Researcher: The target is a bacterial acylphosphatase: MTRKAVLARVSGRVQGVGFRYFTLQSAQKLGVTGYVRNLPDGSVEAFIQGEAGSVEACLVALGRGPSFSHVDRVEITEADIAEDHPTFRIR

The starting nanobody, numbered sequentially rather than by an antibody scheme, is: QVQLQESGGGLVQTGGSLRLSCKASGRTFNIVITAWSRQAPGKQREFVASIRSINGDTYYSGSVKGRFTVSRDNAKETVYLQMNDLKPEDSAVYYCAAWVYYSRGRIDIWERYWGRGTQVTVSS

Computed backbone of the complex, before any changes:
Amino acid sequence: MTRKAVLARVSGRVQGVGFRYFTLQSAQKLGVTGYVRNLPDGSVEAFIQGEAGSVEACLVALGRGPSFSHVDRVEITEADIAEDHPTFRIR
Amino acid sequence: QVQLQESGGGLVQTGGSLRLSCKASGRTFNIVITAWSRQAPGKQREFVASIRSINGDTYYSGSVKGRFTVSRDNAKETVYLQMNDLKPEDSAVYYCAAWVYYSRGRIDIWERYWGRGTQVTVSS
Repeated sequence: MTRKAVLARVSGRVQGVGFRYFTLQSAQKLGVTGYVRNLPDGSVEAFIQGEAGSVEACLVALGRGPSFSHVDRVEITEADIAEDHPTFRIR
Repeated sequence: QVQLQESGGGLVQTGGSLRLSCKASGRTFNIVITAWSRQAPGKQREFVASIRSINGDTYYSGSVKGRFTVSRDNAKETVYLQMNDLKPEDSAVYYCAAWVYYSRGRIDIWERYWGRGTQVTVSS
């Protein structure tokens, strides 16, 4: 069992389409923790940590997005586990 | 780097079936997800179905679940969308998309490439 943390930057038509709520629901189903927030440039940032398989499943969900989003690009950076995120929250 | 070509669209009556194909060419080894989306006139493009390359996991929108099936033939580099029990609201241009993985230093990137689309028209 391997734990990992990633910082994902999701670009496209991803704000104003329920993306943050979709991400919260996906994270809760998969048991991952972290946060999701809108960035000023129109992208969405998600910090995701947990079991490696669950983190990967969450990234797949972000790449798909909710029905009316258009995800063009997901930039994924390895990050350290952050103990100050014990749950998943919208920021 | 990855080119996608949809085929199989056409005119079909309500209740009918149609199978769309998405043939990928180029650097297809790095495809991590292939997806179908659709866009009806005057509407936003919406997700329909997807399949993950590594393990074949599939996902469907609520409006098509139970009627549509996405599958992959790895030998042919082709992803299919089998559409059954078609309804007039399924009429749209259907687009294939592929998520391609590559890395730049310590950053992994999933970038989406679109096909040109194929028209599906369901008559009443």

Modeller: Every structure and binding effect here is predicted by computation, not measured.

Researcher: Can the nanobody with D108E/R112Y out-bind the starting baseline?

Modeller: No, it is predicted to fall far short, with no reliable placement on the target. In the baseline's CDR3, Asp108 and Arg112 form backbone hydrogen bonds with target strand residues Ile76 and Asp72, respectively. Arg112 also makes a salt bridge to Asp72, which neutral tyrosine cannot replace, though either edit may contribute.

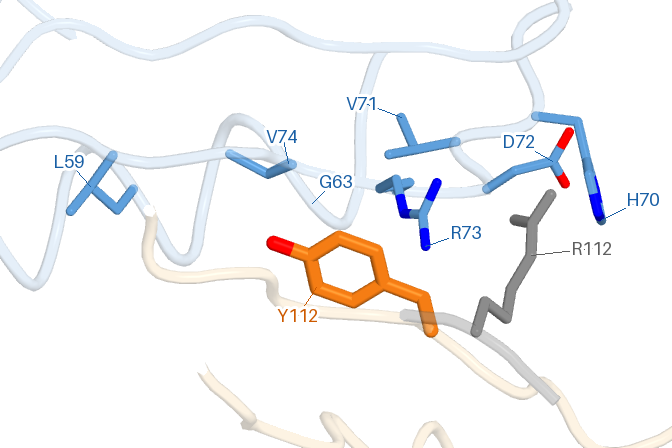
R112Y beside target His70, Val71 and Asp72, with the old side chain gray, the new one orange and target residues blue. Here and below, any dashes link polar atoms that lie close in one sampled model; the description keeps to bonds found in a majority of the models.

Researcher: Assess whether Y102R/E111D damages binding.

Modeller: It does; predicted binding suffers badly, leaving the pose uncertain. Both original CDR3 residues graze target Arg73, and Glu111 also brushes target Asp72. Adding positive charge and shortening an acid near that arginine could be unfavorable, but such faint contacts explain little.

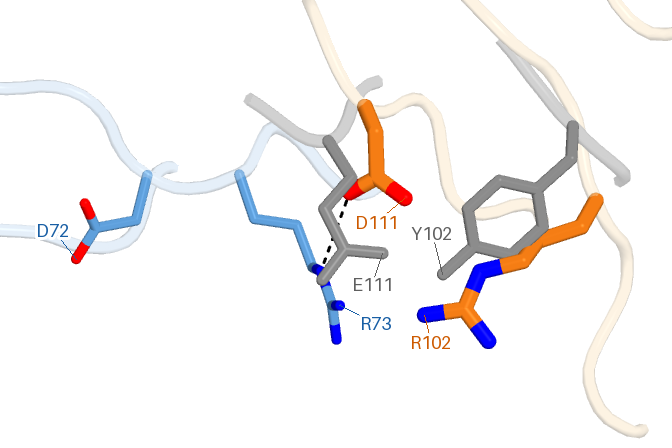
Y102R/E111D near target Asp72 and Arg73.

Researcher: True or false: with N30S/I107V, the nanobody no longer binds as well as the baseline.

Modeller: False; it is predicted to bind better, and becomes the baseline. Position 30 in CDR1 makes no lasting contact either way, and in CDR3 the smaller Val107 rests against target Glu75 as isoleucine does. These contacts don't explain the gain.

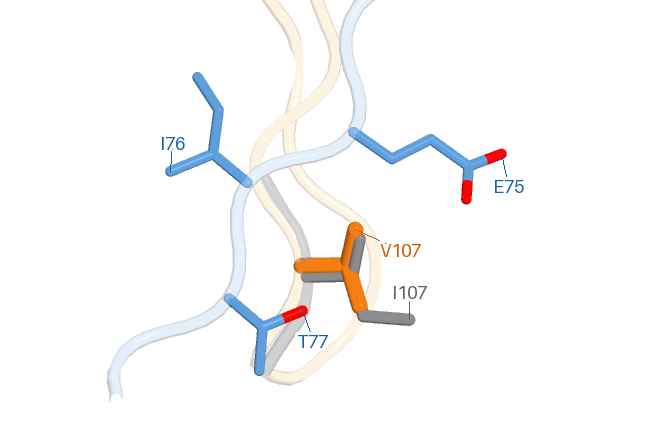
I107V beside target Glu75, Ile76 and Thr77.

Researcher: Should R52K/R112K be considered a downgrade?

Modeller: Yes, a predicted downgrade. In CDR2, Arg52 forms a salt bridge with target Glu56 and touches target Val60; Lys52 does neither. The binder's Lys112 keeps the backbone bond to target Asp72 but loses the salt bridge, and other packing against the target helix loosens. Charge alone seems insufficient, perhaps because lysine lacks arginine's reach and forked tip.

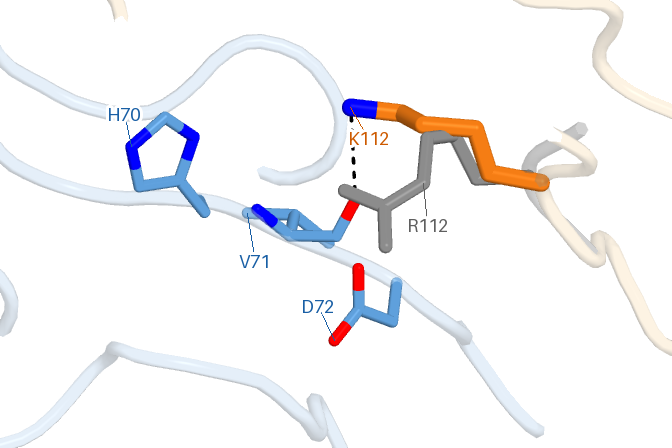
R112K beside target His70, Val71 and Asp72.

Researcher: Can W99N/D108I out-bind the baseline?

Modeller: No, it falls far short in the prediction, with no dependable pose. CDR3's Trp99 lies against target Val71, and small, polar asparagine would cover much less. Isoleucine at binder position 108 might also disturb the backbone pairing with target Ile76.

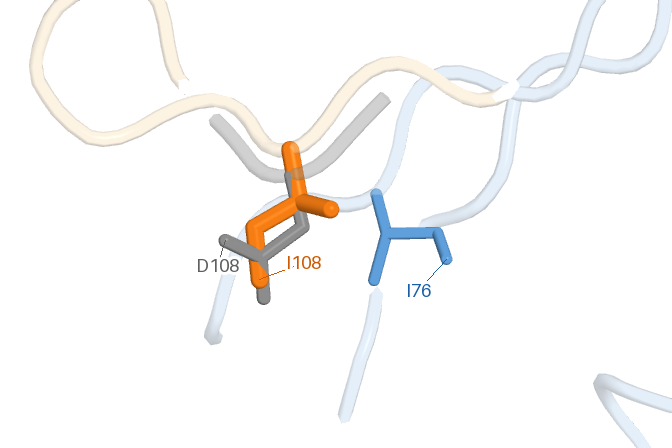
D108I next to target Ile76.

Researcher: Does S50I/D108S damage binding?

Modeller: It does; modelled binding drops sharply, and no clear complex emerges. Ser50 in CDR2 just reaches target Arg64, so isoleucine might crowd that spot. Serine could in principle keep the binder's backbone bond from position 108 to target Ile76, so the cause stays open.

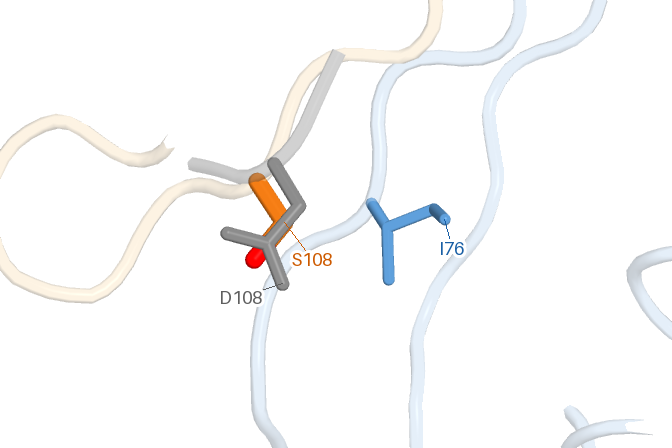
D108S next to target Ile76.

Researcher: True or false: S50K/R106V binds less well than the baseline.

Modeller: True, far less well by prediction, and its placement is unresolved. The binder's Lys50 would bring positive charge near target Arg64, possibly repelling it. CDR3's Arg106 only skims target Ile76, Thr77 and Glu78, though valine could alter the loop's shape.

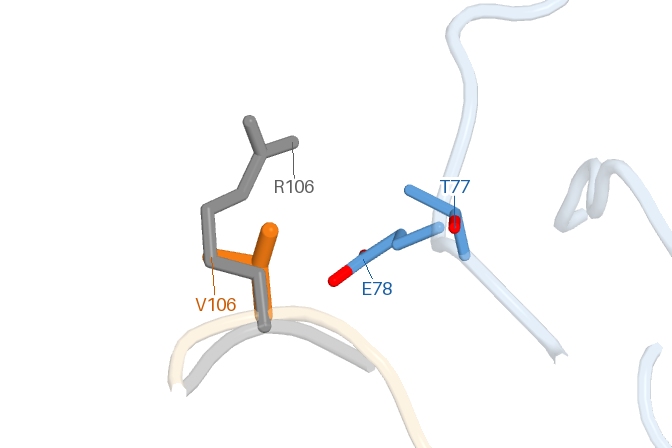
R106V near target Thr77 and Glu78.

Researcher: Is I33N/V107A a downgrade from the baseline?

Modeller: Yes, a large predicted downgrade, without a trustworthy pose. CDR1's Ile33 sits against Val60 on the target helix, and CDR3's Val107 against target Glu75. Making one polar and trimming the other plausibly weakens packing at both places.

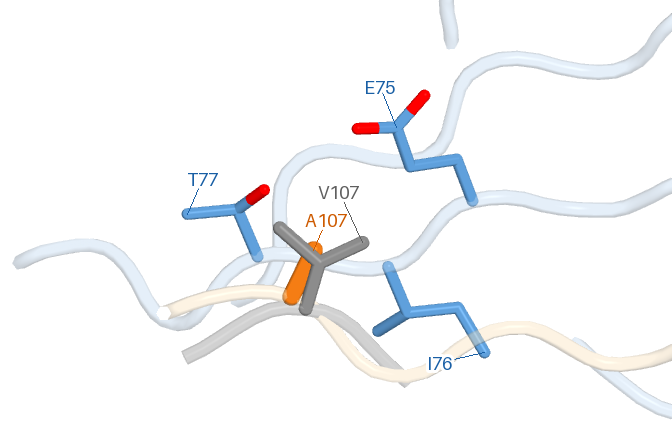
V107A beside target Glu75, Ile76 and Thr77.

Researcher: Can Y59H/Y102N out-bind the baseline?

Modeller: No, it is expected to fall far short, and finds no convincing fit. CDR2's Tyr59 leans on target Arg64, while CDR3's Tyr102 grazes target Arg73. Broad aromatic rings suit arginine's flat tip, so smaller replacements may offer too little surface.

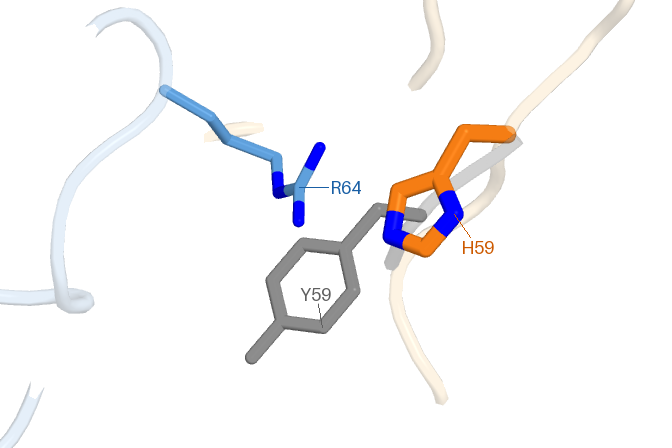
Y59H beside target Arg64.

Researcher: Assess whether R106L/R112L damages binding.

Modeller: It does; computed binding suffers heavily, and the docking is uncertain. The binder's Arg106 is peripheral, but its Arg112 pairs with negatively charged target Asp72. Leucine cannot make that salt bridge, a likely cost, though the edits aren't separated.

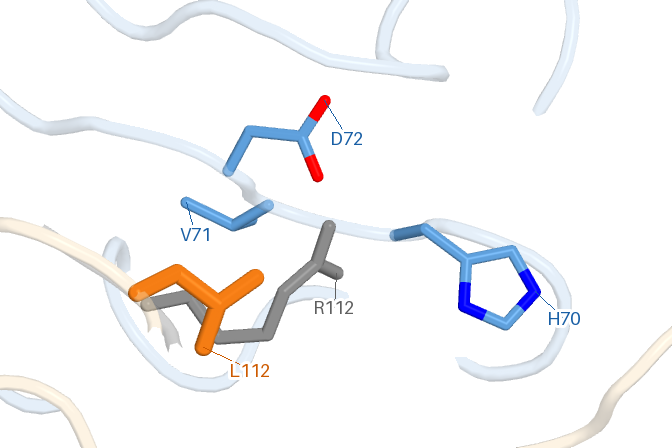
R112L, laid onto the earlier design's pose, beside target His70, Val71 and Asp72.

Researcher: True or false: with V107M/W110V, binding no longer matches the baseline.

Modeller: True; predicted binding is much weaker, with no settled pose. CDR3's Trp110 spans the target's helix at Leu59 and Val60 and its strand at Val74 and Ile76, with a backbone bond to Val74. Valine is probably too small for that hydrophobic patch. The binder's flexible Met107 may also sit less well on target Glu75.

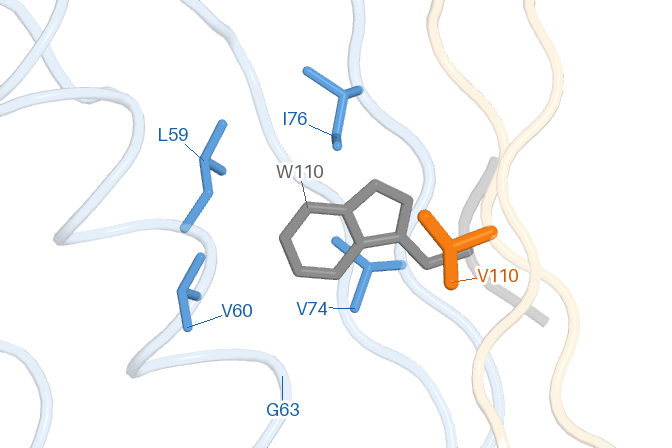
W110V, overlaid on the earlier design's pose, among target Leu59, Val60, Val74 and Ile76.

Researcher: Should we count I33V/R106G as a downgrade?

Modeller: Yes, it is modelled as one. The binder's Val33 still touches target Val60, while its Gly106 gives up arginine's light contacts. Binder Trp99 and Trp114 gain contacts with target Arg73 and His70, respectively, without making up the difference. Less bulk at 33 or a floppier CDR3 could be responsible.

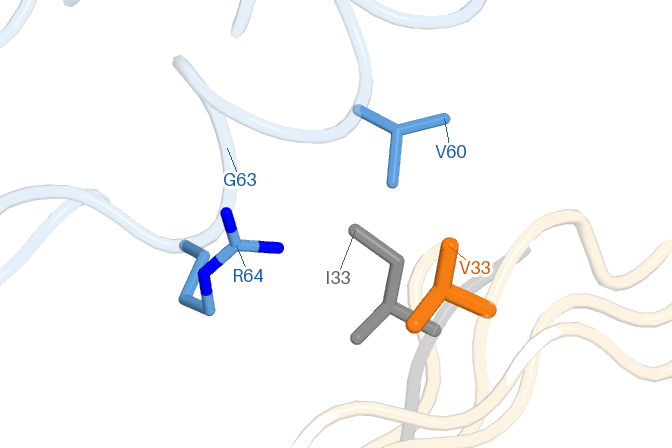
I33V near target Val60, Gly63 and Arg64.

Researcher: Can Y59H/R112Y out-bind the baseline?

Modeller: No, the prediction puts it far behind and cannot place it reliably. The edits shrink the ring against target Arg64 and remove the charge facing target Asp72. Each also appears in an earlier losing design, but neither appears alone.

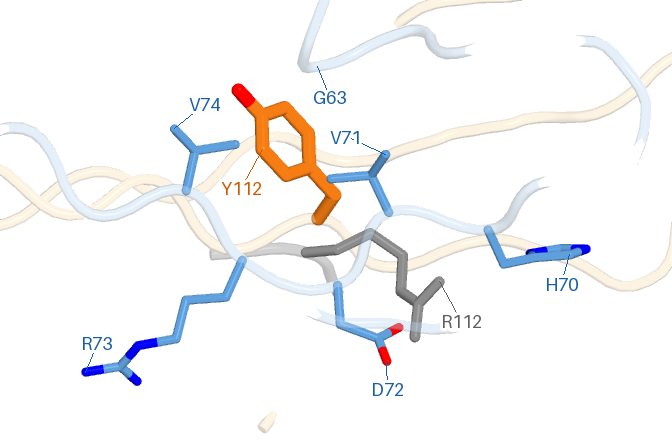
R112Y near target His70, Val71, Asp72 and Arg73.

Researcher: Assess whether I33F/V107T damages binding.

Modeller: It doesn't; predicted binding improves greatly, making this the baseline. The binder's Phe33 keeps the contact with target Val60 and extends along that helix to Gly63 and Arg64, where glycine's lack of a side chain probably leaves room for a ring. Its Thr107, similar in shape to valine, stays against target Glu75 and adds a hydrogen bond to target Thr77. Both edits may help.

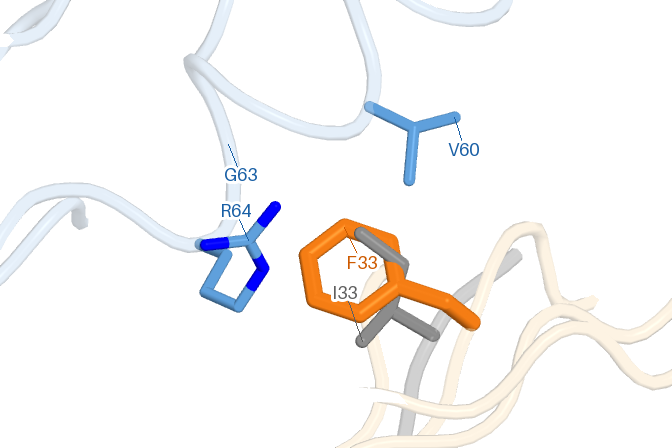
I33F beside target Val60, Gly63 and Arg64.

Researcher: True or false: V32I/F33Y binds less well than this baseline.

Modeller: True, far less well as modelled. The binder's Tyr33 retains target Val60 but loses Gly63 and Arg64, suggesting its hydroxyl fits poorly there. However, binder position 32 also loses a glancing contact with Val60, and CDR3's Arg112 no longer nestles against target Asp72.

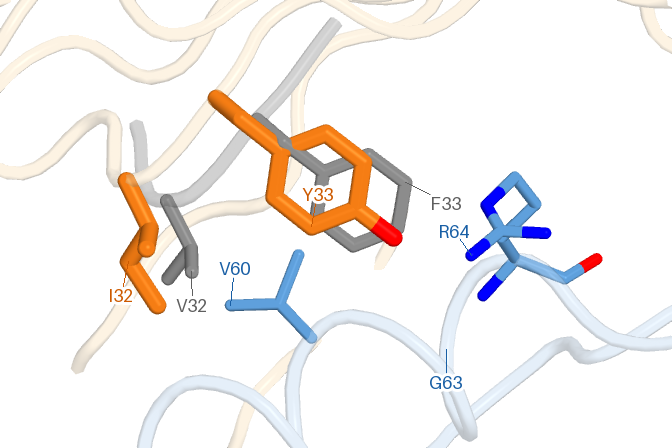
V32I/F33Y near target Val60, Gly63 and Arg64.

Researcher: Should S30N/F33I be considered a downgrade?

Modeller: Yes, a large one in the prediction. Binder position 30 still has no lasting contact, while Ile33 reaches only target Val60. In CDR3, packing against target Val74 passes from Trp110 to Trp99, and Arg112 loses its salt bridge to target Asp72. Since the binder keeps Thr107, this points to Phe33 as important, although an indirect effect of position 30 remains possible.

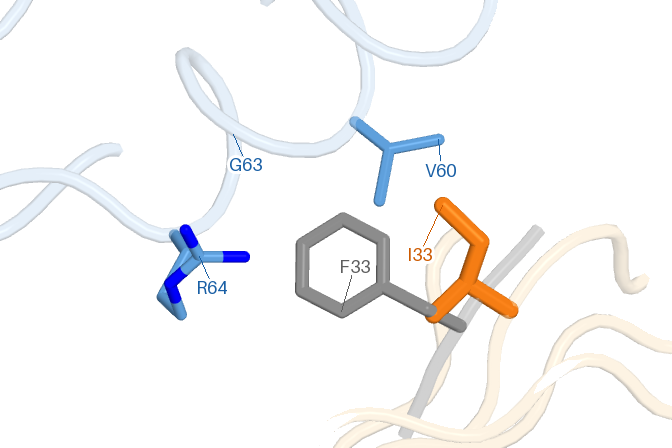
F33I beside target Val60, Gly63 and Arg64.

Researcher: Which design is best overall?

Modeller: The one carrying N30S/I33F/I107T, predicted to bind far better than the start, with a confidently modelled interface: QVQLQESGGGLVQTGGSLRLSCKASGRTFSIVFTAWSRQAPGKQREFVASIRSINGDTYYSGSVKGRFTVSRDNAKETVYLQMNDLKPEDSAVYYCAAWVYYSRGRTDIWERYWGRGTQVTVSS

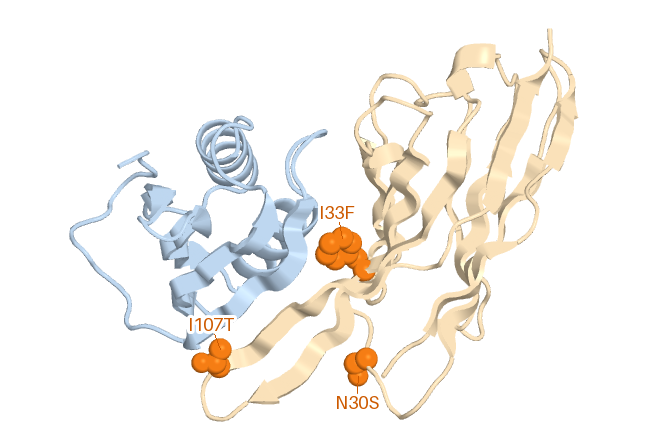
The whole final complex, with the target pale blue, the binder pale orange and side chains that differ from the start as orange spheres.

Researcher: What does this target want from a binder?

Modeller: The predictions favor a CDR3 running along the target's strand, with binder Asp108, Trp110 and Arg112 bonding backbone to backbone with target Ile76, Val74 and Asp72, respectively. On that loop they favor a large aromatic at 110 bridging strand and helix, tryptophan at 99 against target Val71, arginine at 112 for the salt bridge, and a small, branched hydrogen-bonding residue at 107 facing target Thr77.

Against the target helix, the favored binder has phenylalanine at 33, keeps Arg52 by target Val60, and sets Tyr59 and framework Phe47 against target Arg64.

Because the edits come in pairs, individual preferences are inferences. With that caution, the predictions favor binders that avoid shrinking the contacting aromatics, replacing Arg112 or Asp108, enlarging Ser50, or putting a smaller or more polar side chain at 33.